# A nanobody against Primorskyibacter acylphosphatase

Target, acylphosphatase from Primorskyibacter: MTRKIARKARVMGQVQGVAFRTWTQAEARKRDLHGWVRNNDDGSVSAMFIGPEDAVEEMLDRLRDGPGAAAVRDIEVEKLPASPDISGFEITG

Starting nanobody: QVQLVESGGGLVQAGGSLRLSCAASGFTGHIDMMAWYRQAPGKEREWVAAIIIANGELKYADSVKGRFTISRDNAKNTVYLQMNSLKPEDTAVYYCYVSGEYSYWGQGTQVTVSA

Structure prediction before any mutation:
């Protein structure tokens, strides 16, 4: 039984104005992941992914690709302890 | 700069109550979640309670449901954890966590529940 985990990612590069958040929401929902995604003031995108470890790791791998218009240069990932089962996956800003 | 200051920890007998506070300051961006985590000696840090700012949800770990209440002071950037009916198993260092553009952690406050 896969342990539920939480990972917070900060995605840097040309990642705003390229449908990154809507793409992230769709990809996360496909994997039944919960959490959120938002633009940051410094041009990066932050996301929280909560779910089974294998699904979360797959999602993090997908973030490196991004949608076609995006250019991901780096992703910082923070491992959080087990996190609450948040409802859904939403764009928060 | 962001600062998280926890207070309210201490020694209490089983069945007792404590109220933890976390004063958050220096935030210039959005906050997505405010939460309490705890870590008992020799164990992994675990989630206890959270306020999900985006949708207003309050969430609790099963081990604390019905006993702990997370709340927020609208006039201050302060989050609280009311801990009732405390058990020795609740003994841990309790950490305040805030998720925004970055993750921020407090230094922790010790809660010890004696049998």
């Amino acid at each position: 039984m896969t342990r539920k985990i939480a990972r917070k990612a900060r995605v840097m590069g040309q990642v705003q104005g390229v449908a990154f958040r809507t793409w992230t929401q769709a990809e996360a929902r496909k994997r039944d992941l919960h959490g959120w995604v938002r633009n940051n003031d410094d041009g990066s995108v932050s996301a929280m992914f909560i779910g089974p470890e294998d699904a979360v790791e797959e999602m993090l791998d997908r973030l490196r690709d991004g949608p076609g218009a995006a250019a991901v240069r780096d992703i910082e990932v923070e491992k959080l302890p087990a996190s609450p089962d948040i409802s859904g996956f939403e764009i928060t800003g | 700069q962001v600062q998280l200051v926890e207070s309210g920890g201490g020694l209490v007998q089983a069945g007792g109550s404590l109220r933890l506070s976390c004063a958050a300051s220096g935030f210039t961006g959005h906050i997505d979640m405010m939460a309490w985590y705890r870590q008992a000696p020799g164990k992994e840090r675990e989630w206890v309670a959270a306020i999900i700012i985006a949708n207003g949800e309050l969430k609790y770990a099963d081990s604390v449901k019905g006993r702990f209440t997370i709340s927020r002071d609208n006039a201050k950037n302060t989050v609280y954890l009311q801990m009732n009916s405390l058990k020795p198993e609740d003994t841990a260092v309790y950490y305040c966590y805030v998720s925004g553009e970055y993750s921020y952690w407090g230094q922790g406050t010790q809660v010890t529940v004696s049998a």

The site spans target strands bearing Lys8, Arg10, Trp36, Arg38 and Glu78, and loop residues including Asp42, Leu80 to Ser87, and Thr92. The nanobody meets it with all three complementarity-determining regions (CDRs) and part of its framework. Numbering is sequential along each chain.

All structures and binding outcomes here are computed rather than measured, and may be mistaken. Each trial modifies the best nanobody so far, called the reference.

## Trial 1: I52A+Y102L

Binder Ile52 in CDR2 touches target Ile86, while Tyr102 in CDR3 lies against target Arg10. Judged against the reference, I52A+Y102L confers no predicted change in binding and is not kept. Ala52 still reaches Ile86, and Leu102 keeps a backbone hydrogen bond to target Lys8 but loses Arg10. Neither original side chain appears essential.

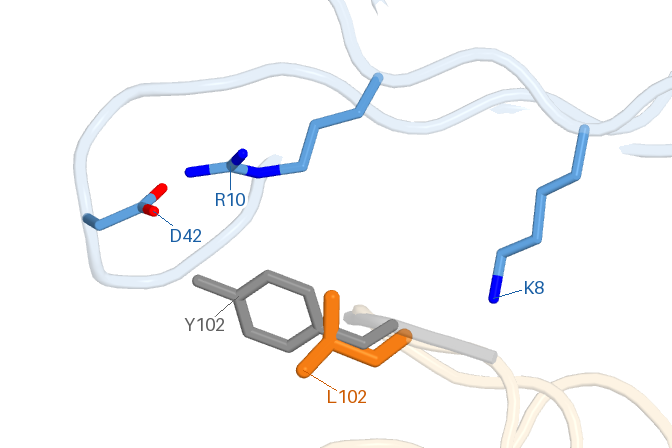
Y102L near target Lys8, Arg10 and Asp42, with the old side chain gray, the new one orange and target residues blue. Dashes in these pictures mark polar contacts in a single prediction; the discussion ignores those that don't recur across predictions.

## Trial 2: D32E+S103T

Asp32 in CDR1 forms a salt bridge with target Arg38 and hydrogen-bonds to target Trp36 and Thr92. Ser103 in CDR3 hydrogen-bonds to target Glu78. The D32E+S103T variant's predicted affinity sinks below the reference. The salt bridge and Glu78 bond survive, but Trp36 loses its hydrogen bond and its contact with binder Met33. The longer acid may fit poorly, though either substitution could be responsible.

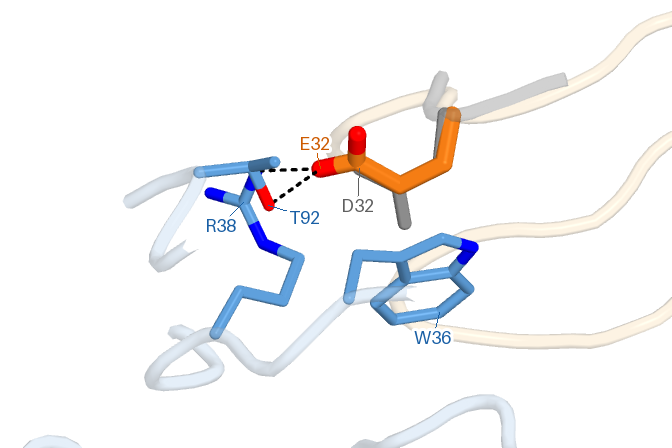
D32E beside target Trp36, Arg38 and Thr92.

## Trial 3: M33Q

Met33 in CDR1 rests against target Trp36. Think of M33Q as a predicted downgrade to binding. Gln33 only grazes target Met48, Pro84 and Ile86, and binder Asp32 loses its bond to Trp36. A polar amide probably suits this hydrophobic patch less well than methionine.

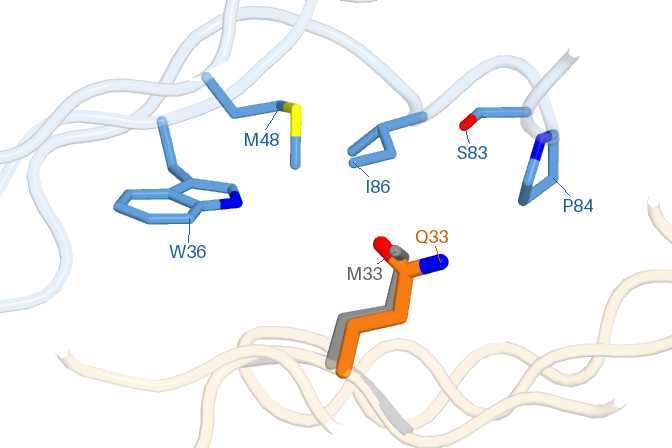
M33Q among target Trp36, Met48, Pro84 and Ile86.

## Trial 4: D32Y

Tyrosine replaces Asp32, the acidic partner of target Arg38. In the model, D32Y seems to hurt binding. The ring touches target Trp36 and Thr92, but the salt bridge and hydrogen bonds disappear, as does binder Met33's contact with Trp36. Aromatic packing apparently cannot replace them.

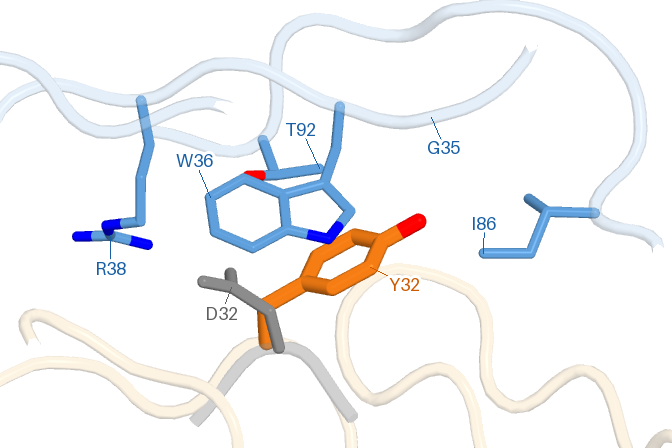
D32Y with target Trp36, Arg38 and Thr92.

## Trial 5: E101M

Glu101 in CDR3 touches target Asn40 and hydrogen-bonds to target Ser46 and the Asp41 backbone, with its charge near target Asp41 and Asp42. Judged against the reference, E101M confers improved predicted binding and is carried forward. Met101 gives up those bonds and lies against target Arg10, Asn40 and Asp42. Relief of charge repulsion, together with this packing, probably explains the gain.

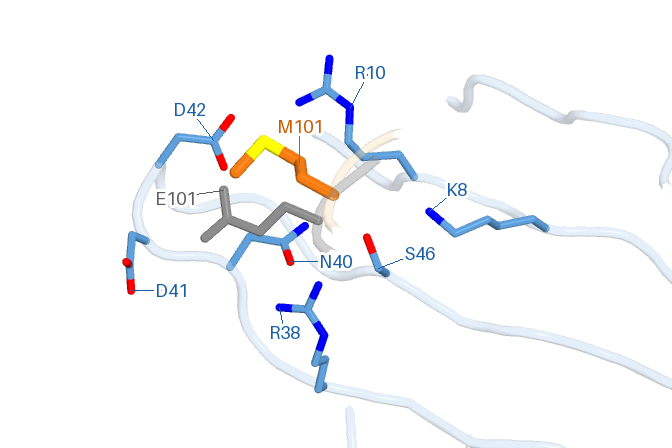
E101M near target Arg10, Asn40, Asp41 and Asp42.

## Trial 6: K59E

Lys59 in CDR2 lies against target Asp85. The K59E variant's computed affinity stays about level, so the reference stands. Glu59 touches target Asp85 and Ile86, and binder Glu57 regains a bond to the target Ser87 backbone. These contacts may offset the like charge now beside Asp85.

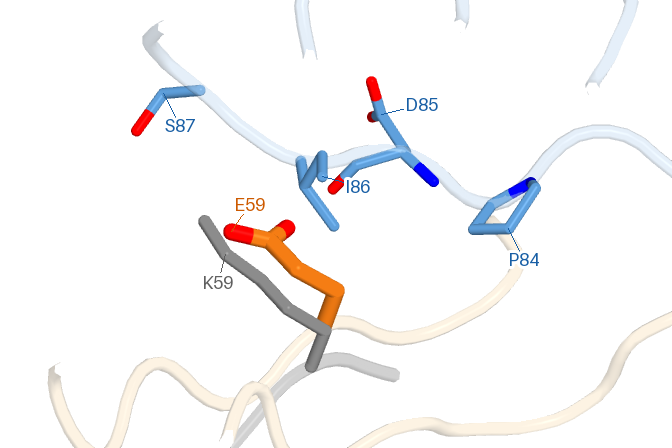
K59E alongside target Asp85, Ile86 and Ser87.

## Trial 7: D32W

Tryptophan replaces Asp32, which now sits against both Trp36 and Arg38 of the target. Think of D32W as a downgrade to modelled binding. Trp32 reaches target Trp36 and Met48, but forfeits the salt bridge, and binder Met33 again leaves Trp36. As with tyrosine, bulk seems a poor exchange for a compact acid.

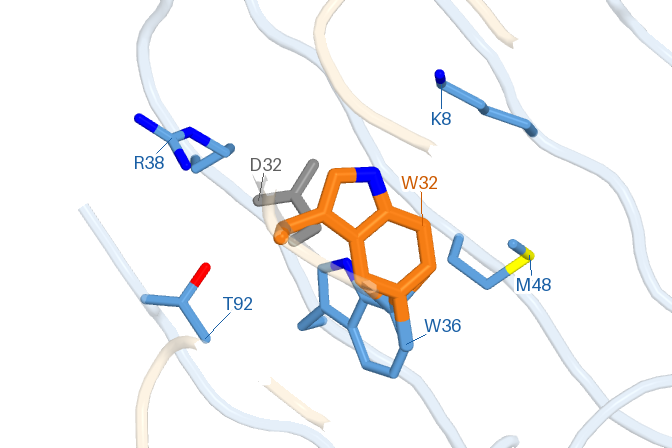
D32W amid target Trp36, Arg38 and Met48.

## Trial 8: E57Q

Glu57 in CDR2 only brushes target Ser87 in this reference. E57Q seems not to matter for predicted binding and is set aside. Gln57 makes no lasting contact, suggesting that the acid contributes little at this stage.

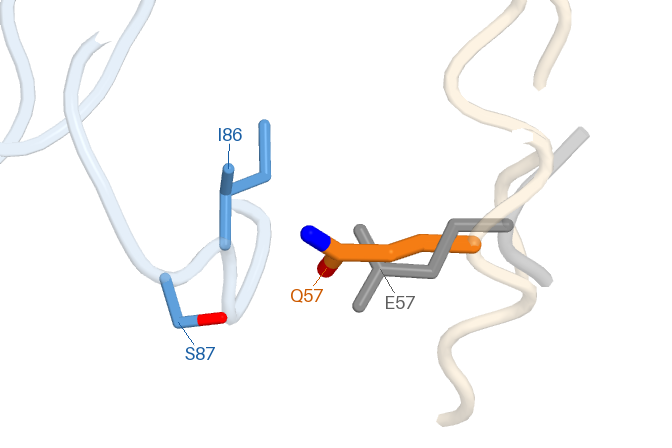
E57Q near target Ile86 and Ser87.

## Trial 9: A54S+G100S

Ala54 in CDR2 touches target Thr92, and the backbone of Gly100 in CDR3 hydrogen-bonds to target Lys8. Judged against the reference, A54S+G100S confers improved computed binding and is adopted. Both serines keep the same contacts, which leaves the gain unexplained. Replacing glycine may steady CDR3, but neither substitution is tested alone.

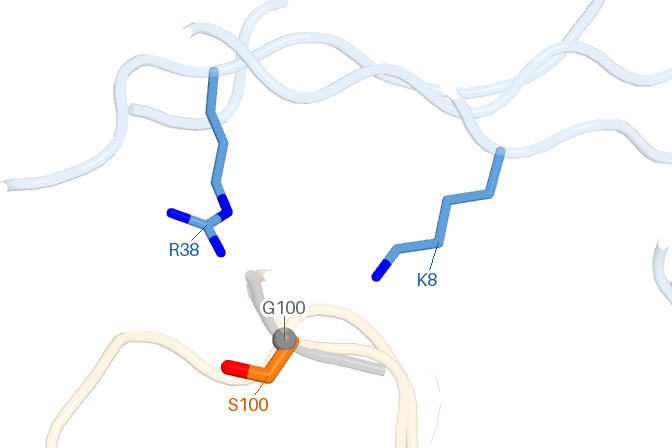
G100S beside target Lys8 and Arg38.

## Trial 10: I52V

Valine shortens Ile52, which touches target Ile86. The I52V variant's predicted affinity stays roughly level, and the reference is retained. Val52 preserves the contact. As alanine also suggests, a smaller hydrophobic side chain seems sufficient here.

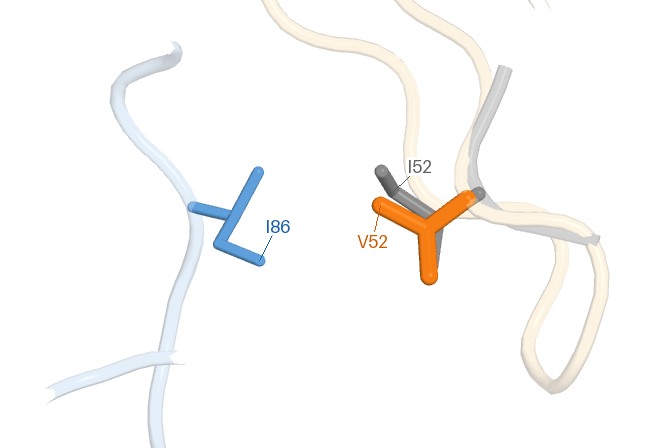
I52V next to target Ile86.

## Trial 11: M101Y+Y102D

Binder Met101 lies along target Arg10, Asn40 and Asp42, and Tyr102 also touches Arg10. Think of M101Y+Y102D as a large predicted downgrade. Tyr101 keeps Arg10 and Asn40 but loses Asp42. Asp102 forms a salt bridge with Arg10, yet also approaches target Glu78's fellow acid, Glu76. Repulsion there or the rigid ring at 101 could be costly, and the trial cannot separate them.

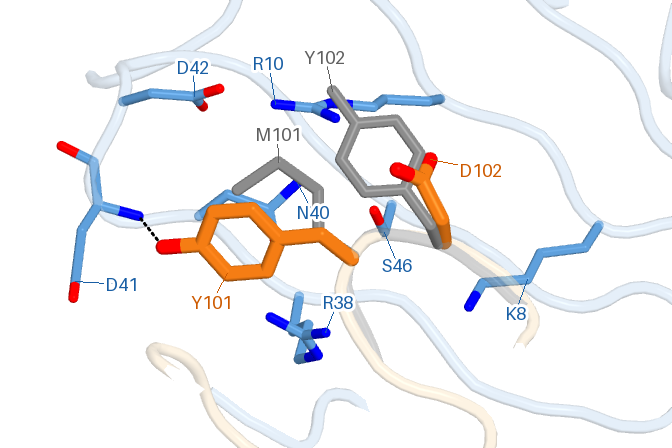
M101Y+Y102D around target Lys8, Arg10, Asn40 and Asp42.

## Trial 12: S99N

Ser99 in CDR3 lightly touches target Lys8, Trp36 and Met48. In the model, S99N seems to hurt binding. Asn99 hydrogen-bonds to Lys8 and presses against Trp36, while binder Tyr102 loses its backbone bond to Lys8. Despite the added contacts, the larger side chain may crowd the loop.

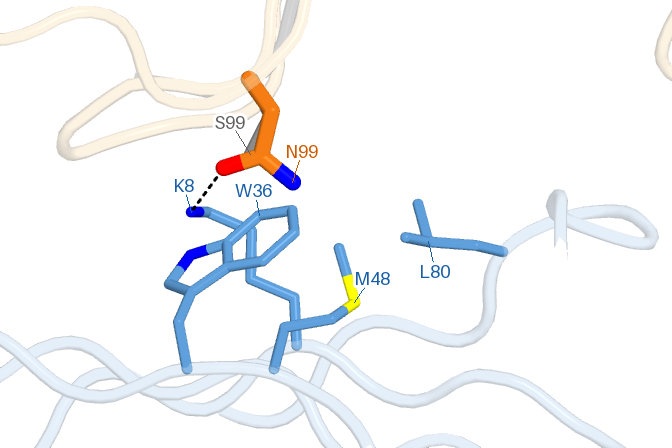
S99N among target Lys8, Trp36 and Met48.

## Trial 13: Y97R+S99I

Tyr97 in CDR3 rests on target Leu80, with Ser99 near target Lys8 and Trp36. Judged against the reference, Y97R+S99I confers diminished predicted binding. Arg97 forms a salt bridge with target Glu78 and Ile99 meets Leu80, but the nanobody shifts, drawing its Met33 away from target Trp36 and Pro84. Bulk at 99 or the lost tyrosine could drive this movement.

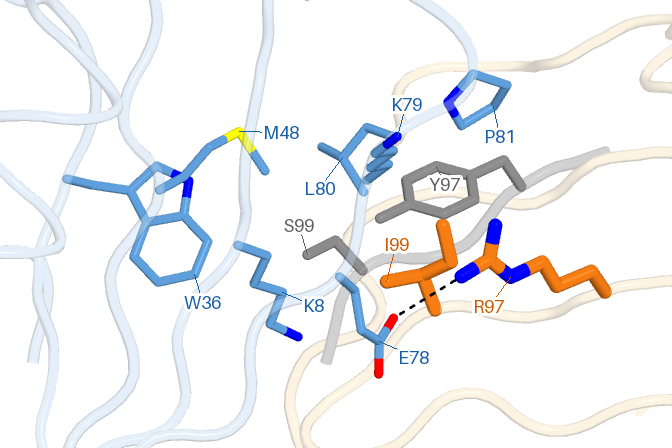
Y97R+S99I near target Trp36, Glu78 and Leu80.

## Trial 14: S99R

Arginine replaces Ser99, close to target Lys8, Trp36 and Met48. The S99R variant's predicted affinity sinks far below the reference. No reliable binding arrangement emerges, so its contacts are unknown. Limited room would fit every substitution tried here, and a positive charge beside Lys8 may add to the penalty.

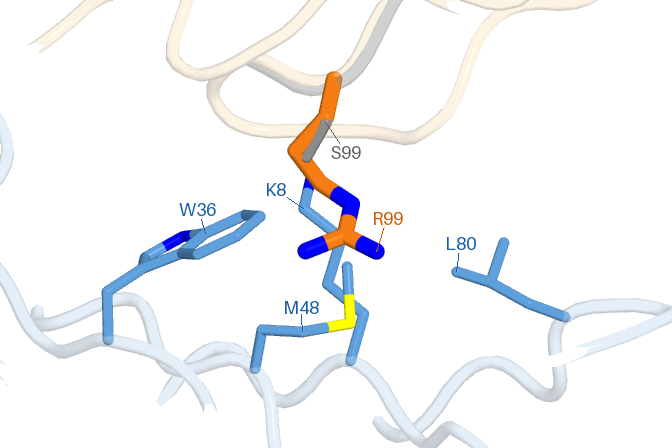
S99R laid onto the earlier design's pose, with target Lys8, Trp36 and Met48.

## Trial 15: S54P

Binder Ser54 touches target Thr92. Think of S54P as a downgrade to computed binding. Pro54 keeps that contact, so the contacts offer no explanation. Proline may constrain the CDR2 backbone in a way that alanine and serine do not.

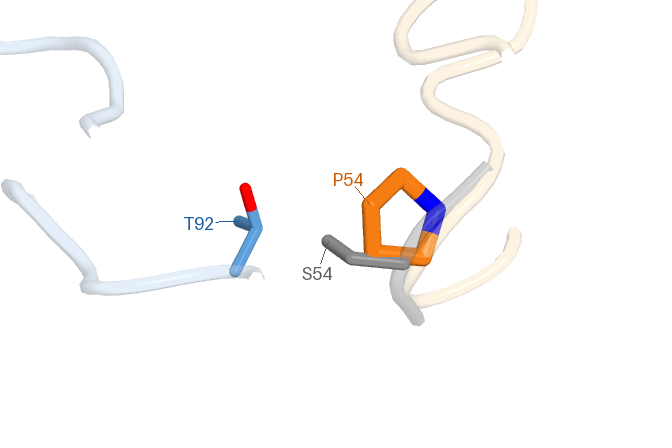
S54P beside target Thr92.

## Trial 16: D32A+M101F

Binder Asp32 pairs with target Arg38, while Met101 spans target Arg10, Asn40 and Asp42. D32A+M101F seems to hurt predicted binding severely, and the nanobody cannot be placed with confidence. Alanine cannot form the salt bridge, and a ring at 101 may fit badly, but their shares of the loss are unknown.

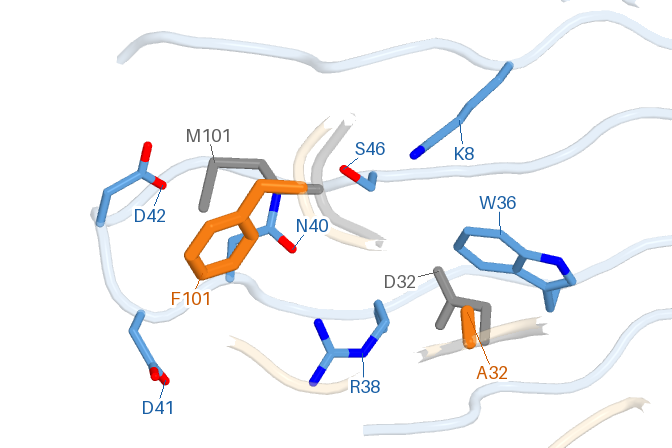
D32A+M101F with target Trp36, Arg38, Asn40 and Asp42.

## Trial 17: A50N

Ala50 in CDR2 has no persistent contact with the target. Judged against the reference, A50N confers greatly improved predicted binding and is kept. Asn50 hydrogen-bonds to the target Asp85 backbone. Binder Glu57 also gains bonds to target Ser87, and framework Tyr37 meets target Ala82. The amide probably bridges a gap that alanine cannot, seating this whole target loop more firmly.

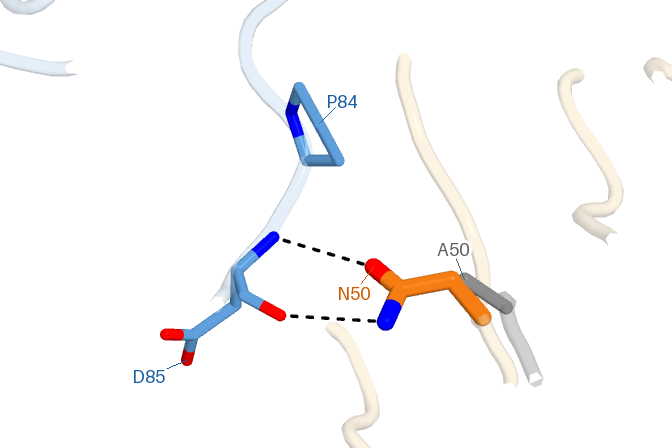
A50N near target Pro84 and Asp85.

## The final design

The best design combines A50N+A54S+G100S+E101M. It is predicted to bind far better than the starting nanobody, with a confidently modelled interface.

Final nanobody: QVQLVESGGGLVQAGGSLRLSCAASGFTGHIDMMAWYRQAPGKEREWVANIIISNGELKYADSVKGRFTISRDNAKNTVYLQMNSLKPEDTAVYYCYVSSMYSYWGQGTQVTVSA

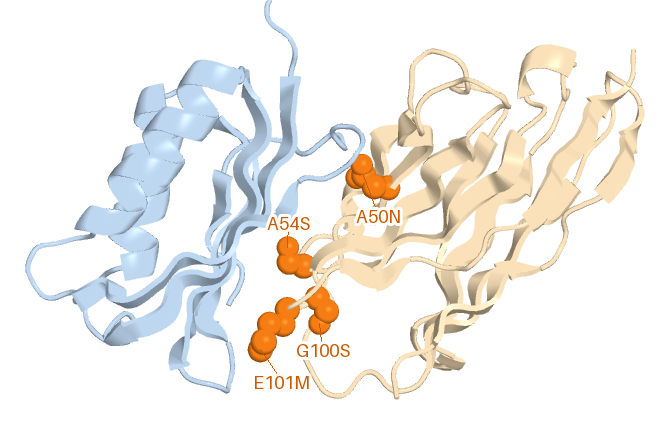
The whole final complex, with the target pale blue, the binder pale orange and side chains that differ from the start as orange spheres.

## What this target wants

Along the target's strands, the predictions favor a short acid at binder position 32, facing Arg38 and Trp36, with hydrophobic methionine at 33. They favor a small residue at 99 and flexible, uncharged methionine at 101, beside the target's acidic loop. Ser99 and the backbone at 100 and 102 engage target Lys8, while Ser103 bonds to target Glu78. The serines at 54 and 100 are supported only as a pair.

Along the target's Leu80 to Ser87 loop, the predictions favor asparagine at binder position 50, bonded to the Asp85 backbone. Binder Tyr97 and framework Tyr37, Arg45, Trp47 and Trp105 supply the surrounding packing. Positions 52, 57 and 59 tolerate the changes tried, although these precede Asn50.

The predictions argue against aromatic residues at 32, glutamine at 33, proline at 54, larger side chains at 99 and an acid at 101. Rings at 101 and an acid at 102 are suspect, but appear only in paired substitutions. A new salt bridge alone does not assure better predicted binding.